Biochemist: A leucine set among acidic residues marks this site on the helical protein FliT, and our binder is an antibody Fv, numbered sequentially along each chain.

Target: MSLVLQRIQETREALVKALAERDWGSIAELDLACRACMEDVLNEASVDEDALRSNLEELLHVYRQLLETAMAERQAIVDEMQHLQQAQNAAKVYHLFG

Starting design: VH: EVQLEESGPELVRPGTSVKISCKASGYAYRRLLMGWVKQRPGHGFEWIGDINAFLGRITNNEKFRGKAILTADTSSSTAYMQLSSLTSEDSAVYFCARISFRIVGFAYWGQGTSVTVSS VL: DIVLTQAAFSNPVTLGASASISCRSSKSLVNILGVTLLYWYLQKPGQSPQLLIYQASNLFSGAPDRFSGSGSGTDFTLRISRVEAEDVGVYYCAQTLELPLTFGGGTKLEIK

Predicted complex (target, then binder):
Amino acid sequence: MSLVLQRIQETREALVKALAERDWGSIAELDLACRACMEDVLNEASVDEDALRSNLEELLHVYRQLLETAMAERQAIVDEMQHLQQAQNAAKVYHLFG
Amino acid sequence: EVQLEESGPELVRPGTSVKISCKASGYAYRRLLMGWVKQRPGHGFEWIGDINAFLGRITNNEKFRGKAILTADTSSSTAYMQLSSLTSEDSAVYFCARISFRIVGFAYWGQGTSVTVSS
Amino acid sequence: DIVLTQAAFSNPVTLGASASISCRSSKSLVNILGVTLLYWYLQKPGQSPQLLIYQASNLFSGAPDRFSGSGSGTDFTLRISRVEAEDVGVYYCAQTLELPLTFGGGTKLEIK
């Protein structure tokens, strides 16, 4: 398994754990790890494009779920009527992540 | 060292199309993530759009929808921008720029391609 | 669209003196994660832009350490200590917080 694939899988597992434990304090560190994974993919000389793409897409999926959940919980105190829409907007914090 | 080499200057007539290339070289980028920016005197820089060829995603500035089409050829490490239905408003220098996910922005720029649309 | 406002030129500076260039945003550039998505580029005469400062205050690899960025929210400053002849050019701020990505109008640095 390539180092890049290993880092993607480890980062995804950390995101899943943070989501399950509601560990919003780790979000800034996990954001940096996700950005590093995305950058490493751009330069990886892997021979298995399908594995790389699928692992990256799974990572980004969990990343969006984490941010949506965290922002929805934070926003519930501020404005209940608008919290779902704001959480969806917050989950798209970088246009480059799609 | 990352280098972006754009195609040479274009002198073209109104109503035609032009296709600008941007080749990544040096320690080859295996996957293209490229932005495109227009520069005109008096109008500064205008972002046109980005292409992530690996994920098959294109993000366009609405202002350039229908004007600019972004494509890529990953086997040659080359990104392309086609400008259609050219008018004098399209006369500009067009830059490609390598996007960095760490920076969340443009890290390296090509030398620019001058496009002159003359009647 | 987020508008970034810069003065068209700075006052001419003497070599070795310091200069400051300002950028004002129509909206806060801090995202929900606390990241400030403001960038500084230099375009030297006849050249393409080069990144100097990313995310408001981080020096980009290869940029001279006499450049520094500061500010938060909507008001940002690029500072150049000990201006050199090769610092001549147009300085642009840019934002990546919202689409469309936008640039300031540029500030020309001139040497006396």
């Amino acid at each position: 398994m390539s180092l890049v694939l290993q880092r993607i899988q480890e980062t995804r597992e950390a995101l899943v754990k943070a989501l399950a434990e509601r560990d919003w304090g780790s979000i800034a560190e996990l954001d940096l790890a996700c950005r590093a994974c995305m950058e490493d993919v751009l330069n990886e000389a892997s021979v298995d494009e399908d594995a790389l793409r699928s692992n990256l897409e799974e990572l980004l999926h969990v990343y969006r779920q984490l941010l949506e959940t965290a922002m929805a919980e934070r926003q519930a105190i501020v404005d209940e009527m608008q919290h779902l829409q704001q959480a969806q907007n917050a989950a798209k914090v970088y246009h480059l992540f799609g | 060292e990352v280098q972006l080499e754009e195609s040479g200057p274009e002198l073209v007539r109104p109503g035609t199309s032009v296709k600008i290339s941007c080749k990544a070289s040096g320690y080859a980028y295996r996957r293209l993530l490229m932005g495109w920016v227009k520069q005109r005197p008096g109008h500064g820089f205008e972002w046109i759009g980005d292409i992530n060829a690996f994920l098959g995603r294109i993000t366009n500035n609405e202002k350039f929808r229908g004007k600019a089409i972004l494509t890529a050829d990953t086997s040659s490490s080359t990104a392309y921008m086609q400008l259609s239905s050219l008018t004098s408003e399209d006369s500009a220098v067009y830059f490609c720029a390598r996007i960095s996910f760490r920076i969340v922005g443009f890290a390296y720029w090509g030398q620019g391609t001058s496009v002159t649309v003359s009647s | 669209d987020i508008v970034l406002t810069q003065a068209a030129f700075s006052n001419p500076v003497t070599l070795g003196a310091s200069a400051s260039i300002s950028c004002r945003s129509s909206k806060s550039l801090v995202n929900i994660l606390g990241v400030t998505l403001l960038y500084w580029y230099l375009q030297k005469p006849g050249q393409s832009p080069q990144l100097l400062i990313y995310q408001a205050s981080n020096l980009f690899s290869g940029a001279p350490d006499r450049f520094s960025g500061s500010g938060s929210g909507t008001d940002f400053t690029l500072r150049i200590s000990r201006v050199e002849a090769e610092d001549v050019g147009v300085y642009y701020c840019a934002q990546t917080l919202e689409l469309p990505l936008t640039f300031g109008g540029g500030t020309k640095l001139e040497i006396k």

Structural biologist: That leucine is the target's L42. All the complexes are modeled, so structures and binding outcomes alike are predictions, not measurements.

Biochemist: What comes of heavy-chain F to K at position 101 with light-chain L to K at position 33?

Structural biologist: This variant is expected to be a far weaker binder, with no reliable pose. Heavy-chain F101 in CDR-H3 rests on the target's M38, E39 and L42, and light-chain L33 in CDR-L1 on its I27, D31 and L67. Burying charge at either spot is probably costly.

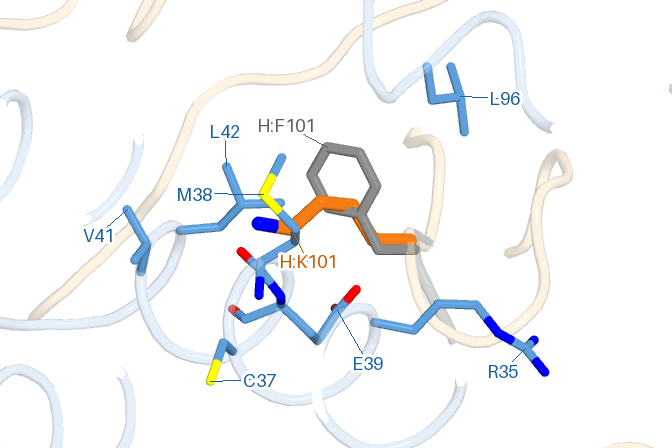
Heavy-chain F to K at position 101, overlaid on the earlier pose near target M38, E39 and L42, with the old side chain gray, the new orange and target residues blue. Each close-up shows one of several predicted models, with close polar atoms joined by dashes; the discussion ignores those that don't recur across predictions.

Biochemist: And heavy-chain R to L at position 31, L to I at 33 and R to H at 57, plus light-chain I to M at 32?

Structural biologist: They are predicted to diminish binding greatly, leaving the pose uncertain. Heavy-chain R31 in CDR-H1 forms a salt bridge with target E49 and hydrogen-bonds to the target backbone. Leucine's side chain can do neither, though the other replacements may contribute.

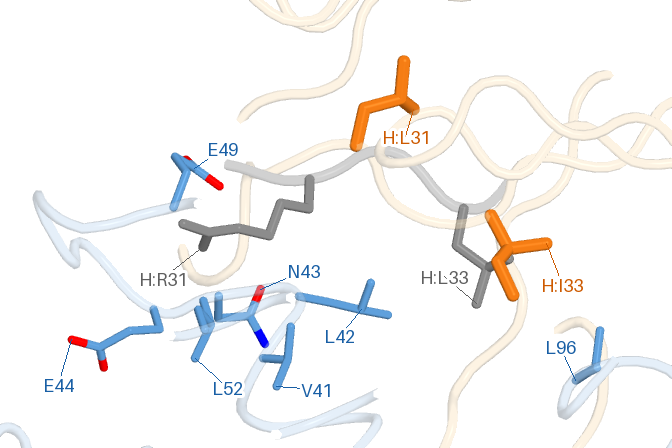
Heavy-chain R to L at 31 and L to I at 33, overlaid near target L42 and E49.

Biochemist: Heavy-chain R to I at position 98 with light-chain N to F at 31?

Structural biologist: A much weaker binder is expected, without a dependable pose. Both original residues only graze the target, so their contacts don't explain it.

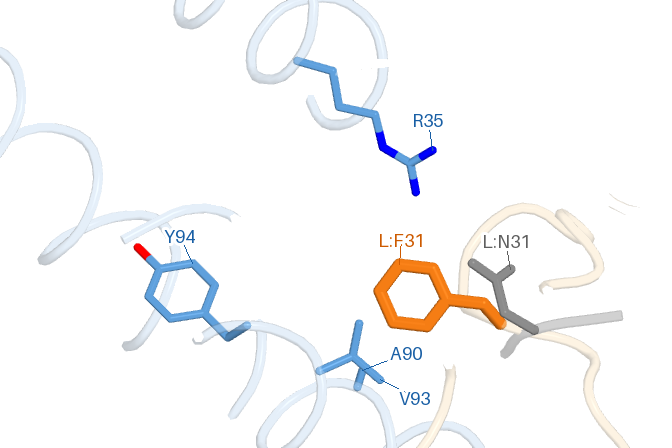
Light-chain N to F at 31, near target V93 and Y94.

Biochemist: Heavy-chain F to W at position 54 and F to K at 101?

Structural biologist: Predicted binding falls sharply, and no convincing pose emerges. Heavy-chain F54 in CDR-H2 nestles against target V41, L52, R53 and L56. Tryptophan may crowd them, but the accompanying lysine could account for the loss.

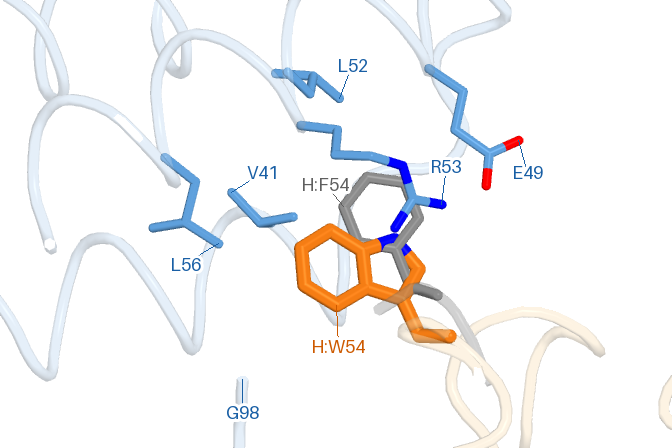
Heavy-chain F to W at 54, near target V41, L52 and L56.

Biochemist: Heavy-chain R to M at position 57 alone?

Structural biologist: Binding is predicted to stay about level. This CDR-H2 arginine sits near the like-charged target R64, but also hydrogen-bonds to the backbone of target F97. Methionine gives up both, perhaps an even trade. The starting design remains the incumbent.

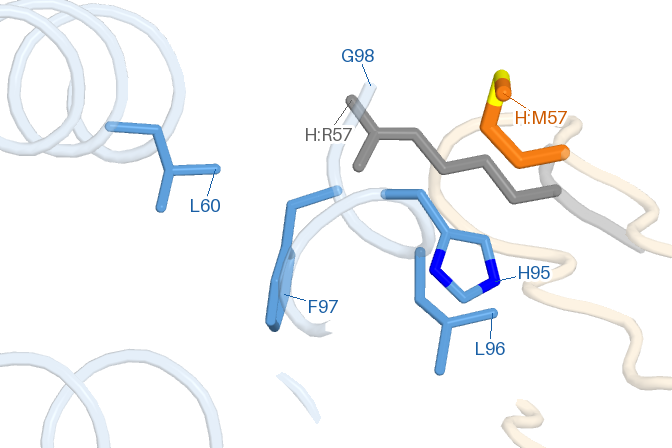
Heavy-chain R to M at 57, near target L60 and F97.

Biochemist: Heavy-chain S to R at position 100, R to W at 102 and G to W at 105, with light-chain I to Q at 32?

Structural biologist: These are predicted to diminish binding severely, with no trustworthy pose. Heavy-chain S100 hydrogen-bonds to target E39, and heavy-chain R102 lies against target A36. So much added bulk may keep CDR-H3 from seating on that helix.

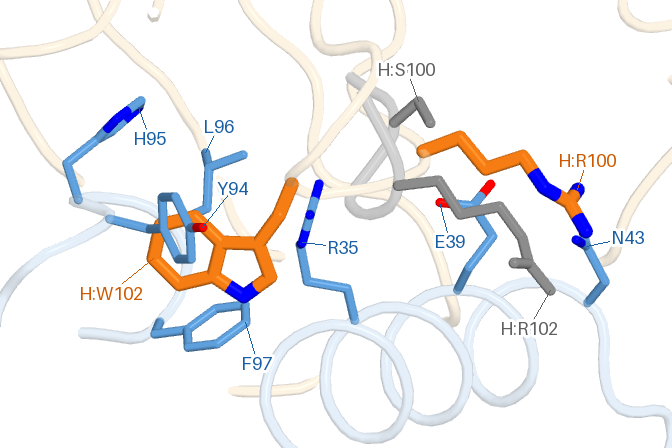
Heavy-chain S to R at 100 and R to W at 102, overlaid near target R35 and E39.

Biochemist: Heavy-chain R to Y at position 30, F to V at 54, I to M at 103 and G to D at 105?

Structural biologist: Expect a far weaker binder, its placement unresolved. Valine probably cannot fill the space of heavy-chain F54, though no single replacement can be blamed.

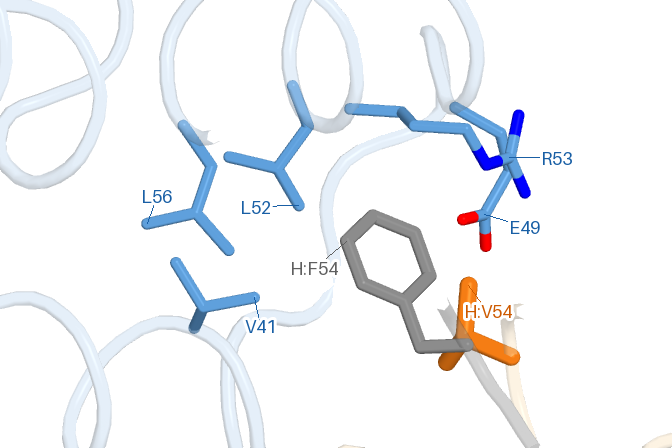
Heavy-chain F to V at 54, overlaid near target V41, L52 and L56.

Biochemist: Heavy-chain V to Q at position 104, with light-chain V to L at 30, I to F at 32 and L to Y at 101?

Structural biologist: Together they are predicted to boost binding, making this the incumbent. Heavy-chain Q104 adds a hydrogen bond to target R35, where valine only packed. Light-chain F32 keeps isoleucine's contacts with target M71 and R74 and extends to L67 and A90. Light-chain Y101 gains a hydrogen bond to target H95, while light-chain L30 makes no lasting contact. The credit can't be divided.

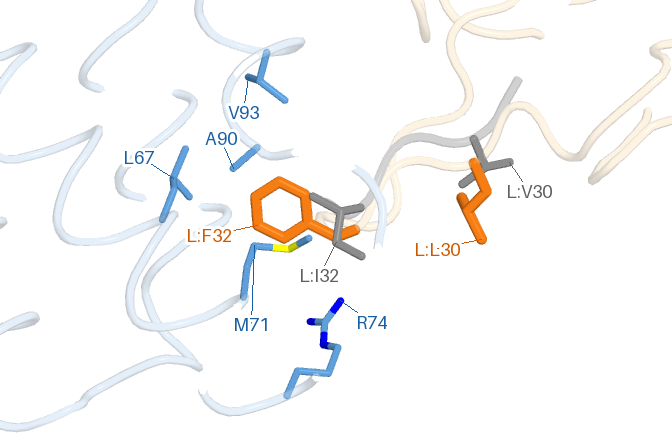
Light-chain I to F at 32 and V to L at 30, near target L67, M71 and R74.

Biochemist: Heavy-chain F to K at position 54 by itself?

Structural biologist: It is expected to be a much weaker binder than the incumbent, lacking a credible pose. A charged chain replaces the ring against target V41, L52 and L56, a largely hydrophobic patch that probably suits it poorly.

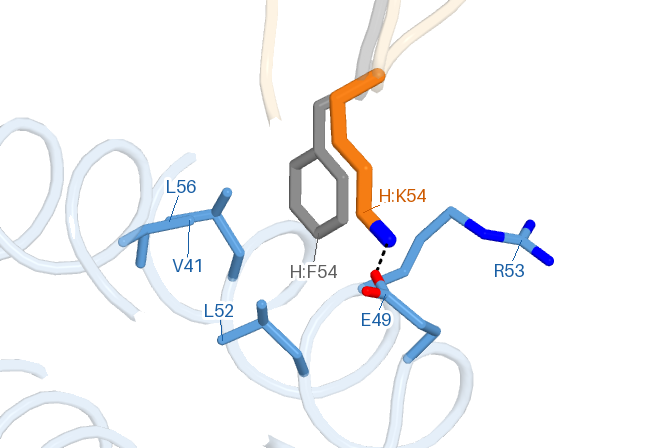
Heavy-chain F to K at 54, near target L52, R53 and L56.

Biochemist: And heavy-chain F to E at position 54?

Structural biologist: That too is predicted to diminish binding drastically and leave the pose in doubt, despite target R53 nearby. With either charge disfavored, the ring's nonpolar packing seems to be what matters.

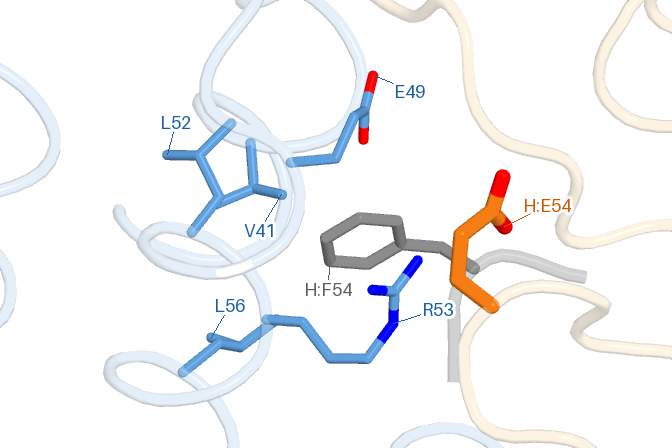
Heavy-chain F to E at 54, overlaid near target E49, L52 and R53.

Biochemist: Heavy-chain R to K at position 30?

Structural biologist: Little change is expected, so the incumbent stays. Both long, basic side chains lean on target A45 from CDR-H1.

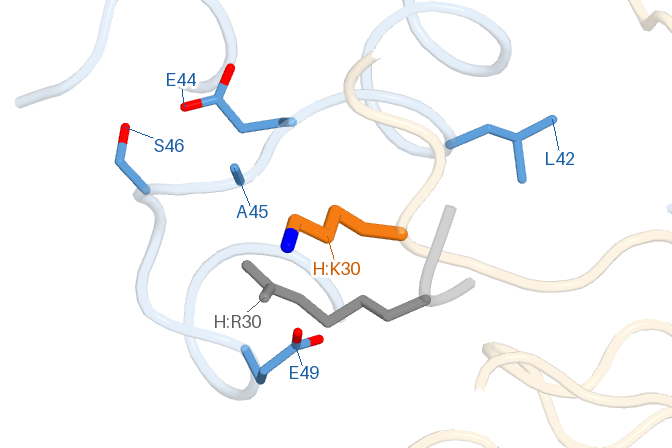
Heavy-chain R to K at 30, near target A45 and E49.

Biochemist: Light-chain L to T at position 97?

Structural biologist: Predicted binding holds steady, and leucine is kept. In CDR-L3 it merely brushes target K92, so threonine's lack of contact probably costs little.

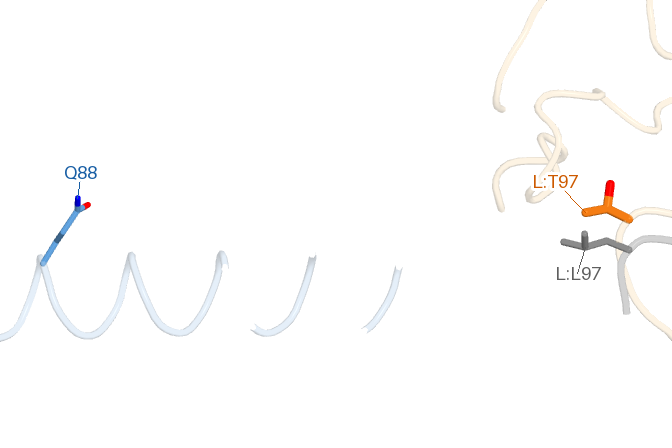
Light-chain L to T at 97, with target Q88.

Biochemist: Heavy-chain Y to F at position 29, R to L at 57 and Q to R at 104, plus light-chain F to I at 32?

Structural biologist: This is expected to be a weaker binder. Heavy-chain R104 gains a salt bridge to target D31, but trades the hydrogen bond with target R35 for like-charge proximity. Light-chain I32 loses the ring's broad packing and only skims target R74. Either could contribute.

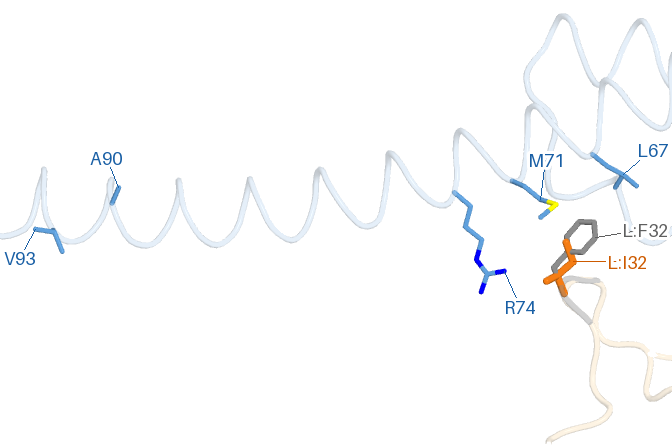
Light-chain F to I at 32, near target L67, M71 and R74.

Biochemist: Heavy-chain N to L at position 52 with light-chain L to P at 99?

Structural biologist: The pair is predicted to boost binding and becomes the incumbent. Heavy-chain L52 gives up asparagine's hydrogen bond to the backbone of target L96 and lightly meets target M38 and L42. Light-chain P99 loses the packing on target H95. Those contacts don't readily explain the gain.

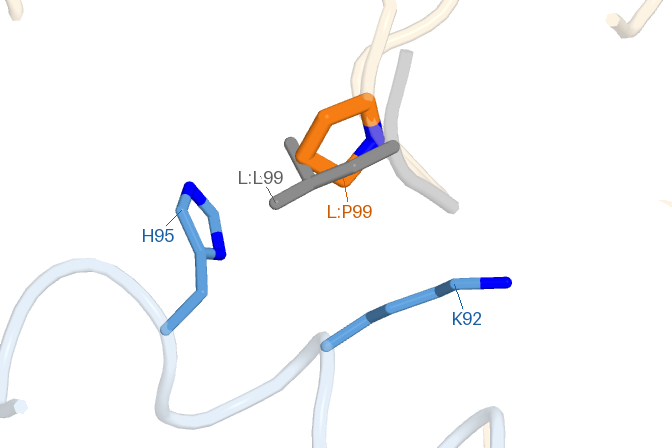
Light-chain L to P at 99, near target K92 and H95.

Biochemist: What about heavy-chain R to M at position 57 in this background?

Structural biologist: Now a stronger binder is expected, and it takes over as incumbent. Here the arginine lies near target R64 without its former hydrogen bond, so methionine, just reaching target L60 and R64, plausibly removes repulsion at little cost. Heavy-chain F54 also shifts from target V41 toward L42 and E49.

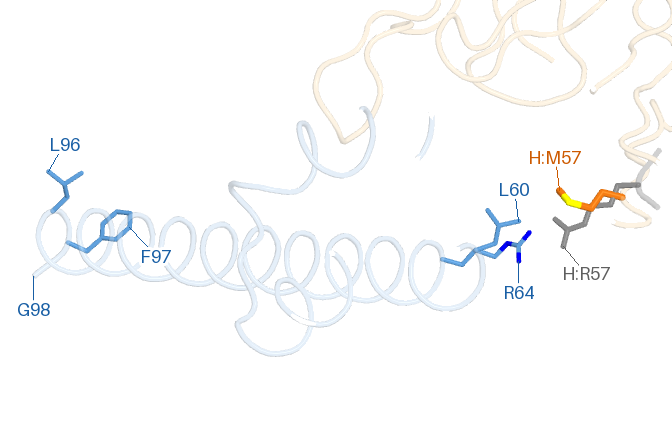
Heavy-chain R to M at 57, near target L60 and R64.

Biochemist: Heavy-chain R to K at position 31, F to Y at 54 and Q to R at 104, with light-chain F to I at 32?

Structural biologist: They are predicted to diminish binding greatly, and the pose moves. Heavy-chain K31 keeps the bridge to target E49, but heavy-chain Y54 leaves target L42 and L52, and heavy-chain R104 again approaches target R35. Light-chain I32 retains only target M71, and heavy-chain S100 loses its bond to target E39. The causes can't be separated.

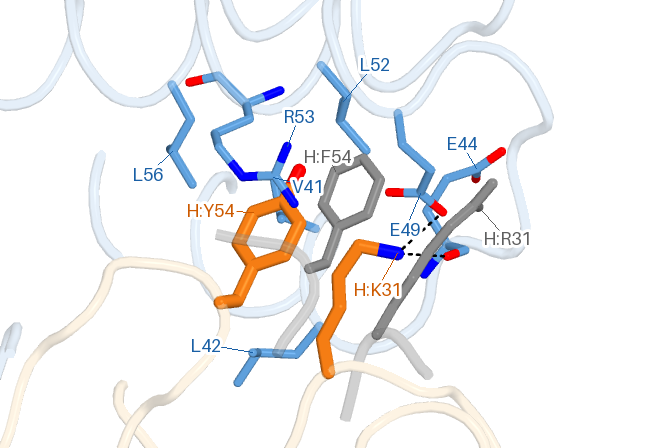
Heavy-chain F to Y at 54 and R to K at 31, near target L42, E49 and R53.

Biochemist: Which design comes out best?

Structural biologist: The incumbent, with heavy-chain L52, M57 and Q104 and light-chain L30, F32, P99 and Y101. It has a confidently modeled interface and is expected to be a far stronger binder than the start.

Final design: VH: EVQLEESGPELVRPGTSVKISCKASGYAYRRLLMGWVKQRPGHGFEWIGDILAFLGMITNNEKFRGKAILTADTSSSTAYMQLSSLTSEDSAVYFCARISFRIQGFAYWGQGTSVTVSS VL: DIVLTQAAFSNPVTLGASASISCRSSKSLLNFLGVTLLYWYLQKPGQSPQLLIYQASNLFSGAPDRFSGSGSGTDFTLRISRVEAEDVGVYYCAQTLEPPYTFGGGTKLEIK

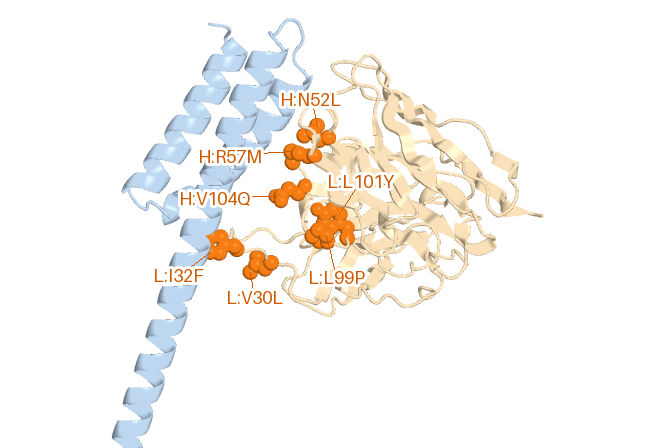
The final complex, target pale blue and binder pale orange, with changed side chains as orange spheres.

Biochemist: So what does FliT want from a binder?

Structural biologist: The predictions favor hydrophobic cover for target L42 from heavy-chain L52, F54 and F101, ringed by polar partners: heavy-chain R30 and R31 for target E49, heavy-chain R98 and S100 for target E39, and heavy-chain R102 for target D40. Light-chain F32 lays a ring on target M71 and R74, and light-chain L33 covers target I27. Beside the target's R35 and R64, neutral heavy-chain Q104 and M57 are preferred. The clearest thing to avoid is charge at heavy-chain 54. Lysine at heavy-chain 101, a bulkier CDR-H3 and a return to isoleucine at light-chain 32 also look unfavorable, though each appears only alongside other replacements.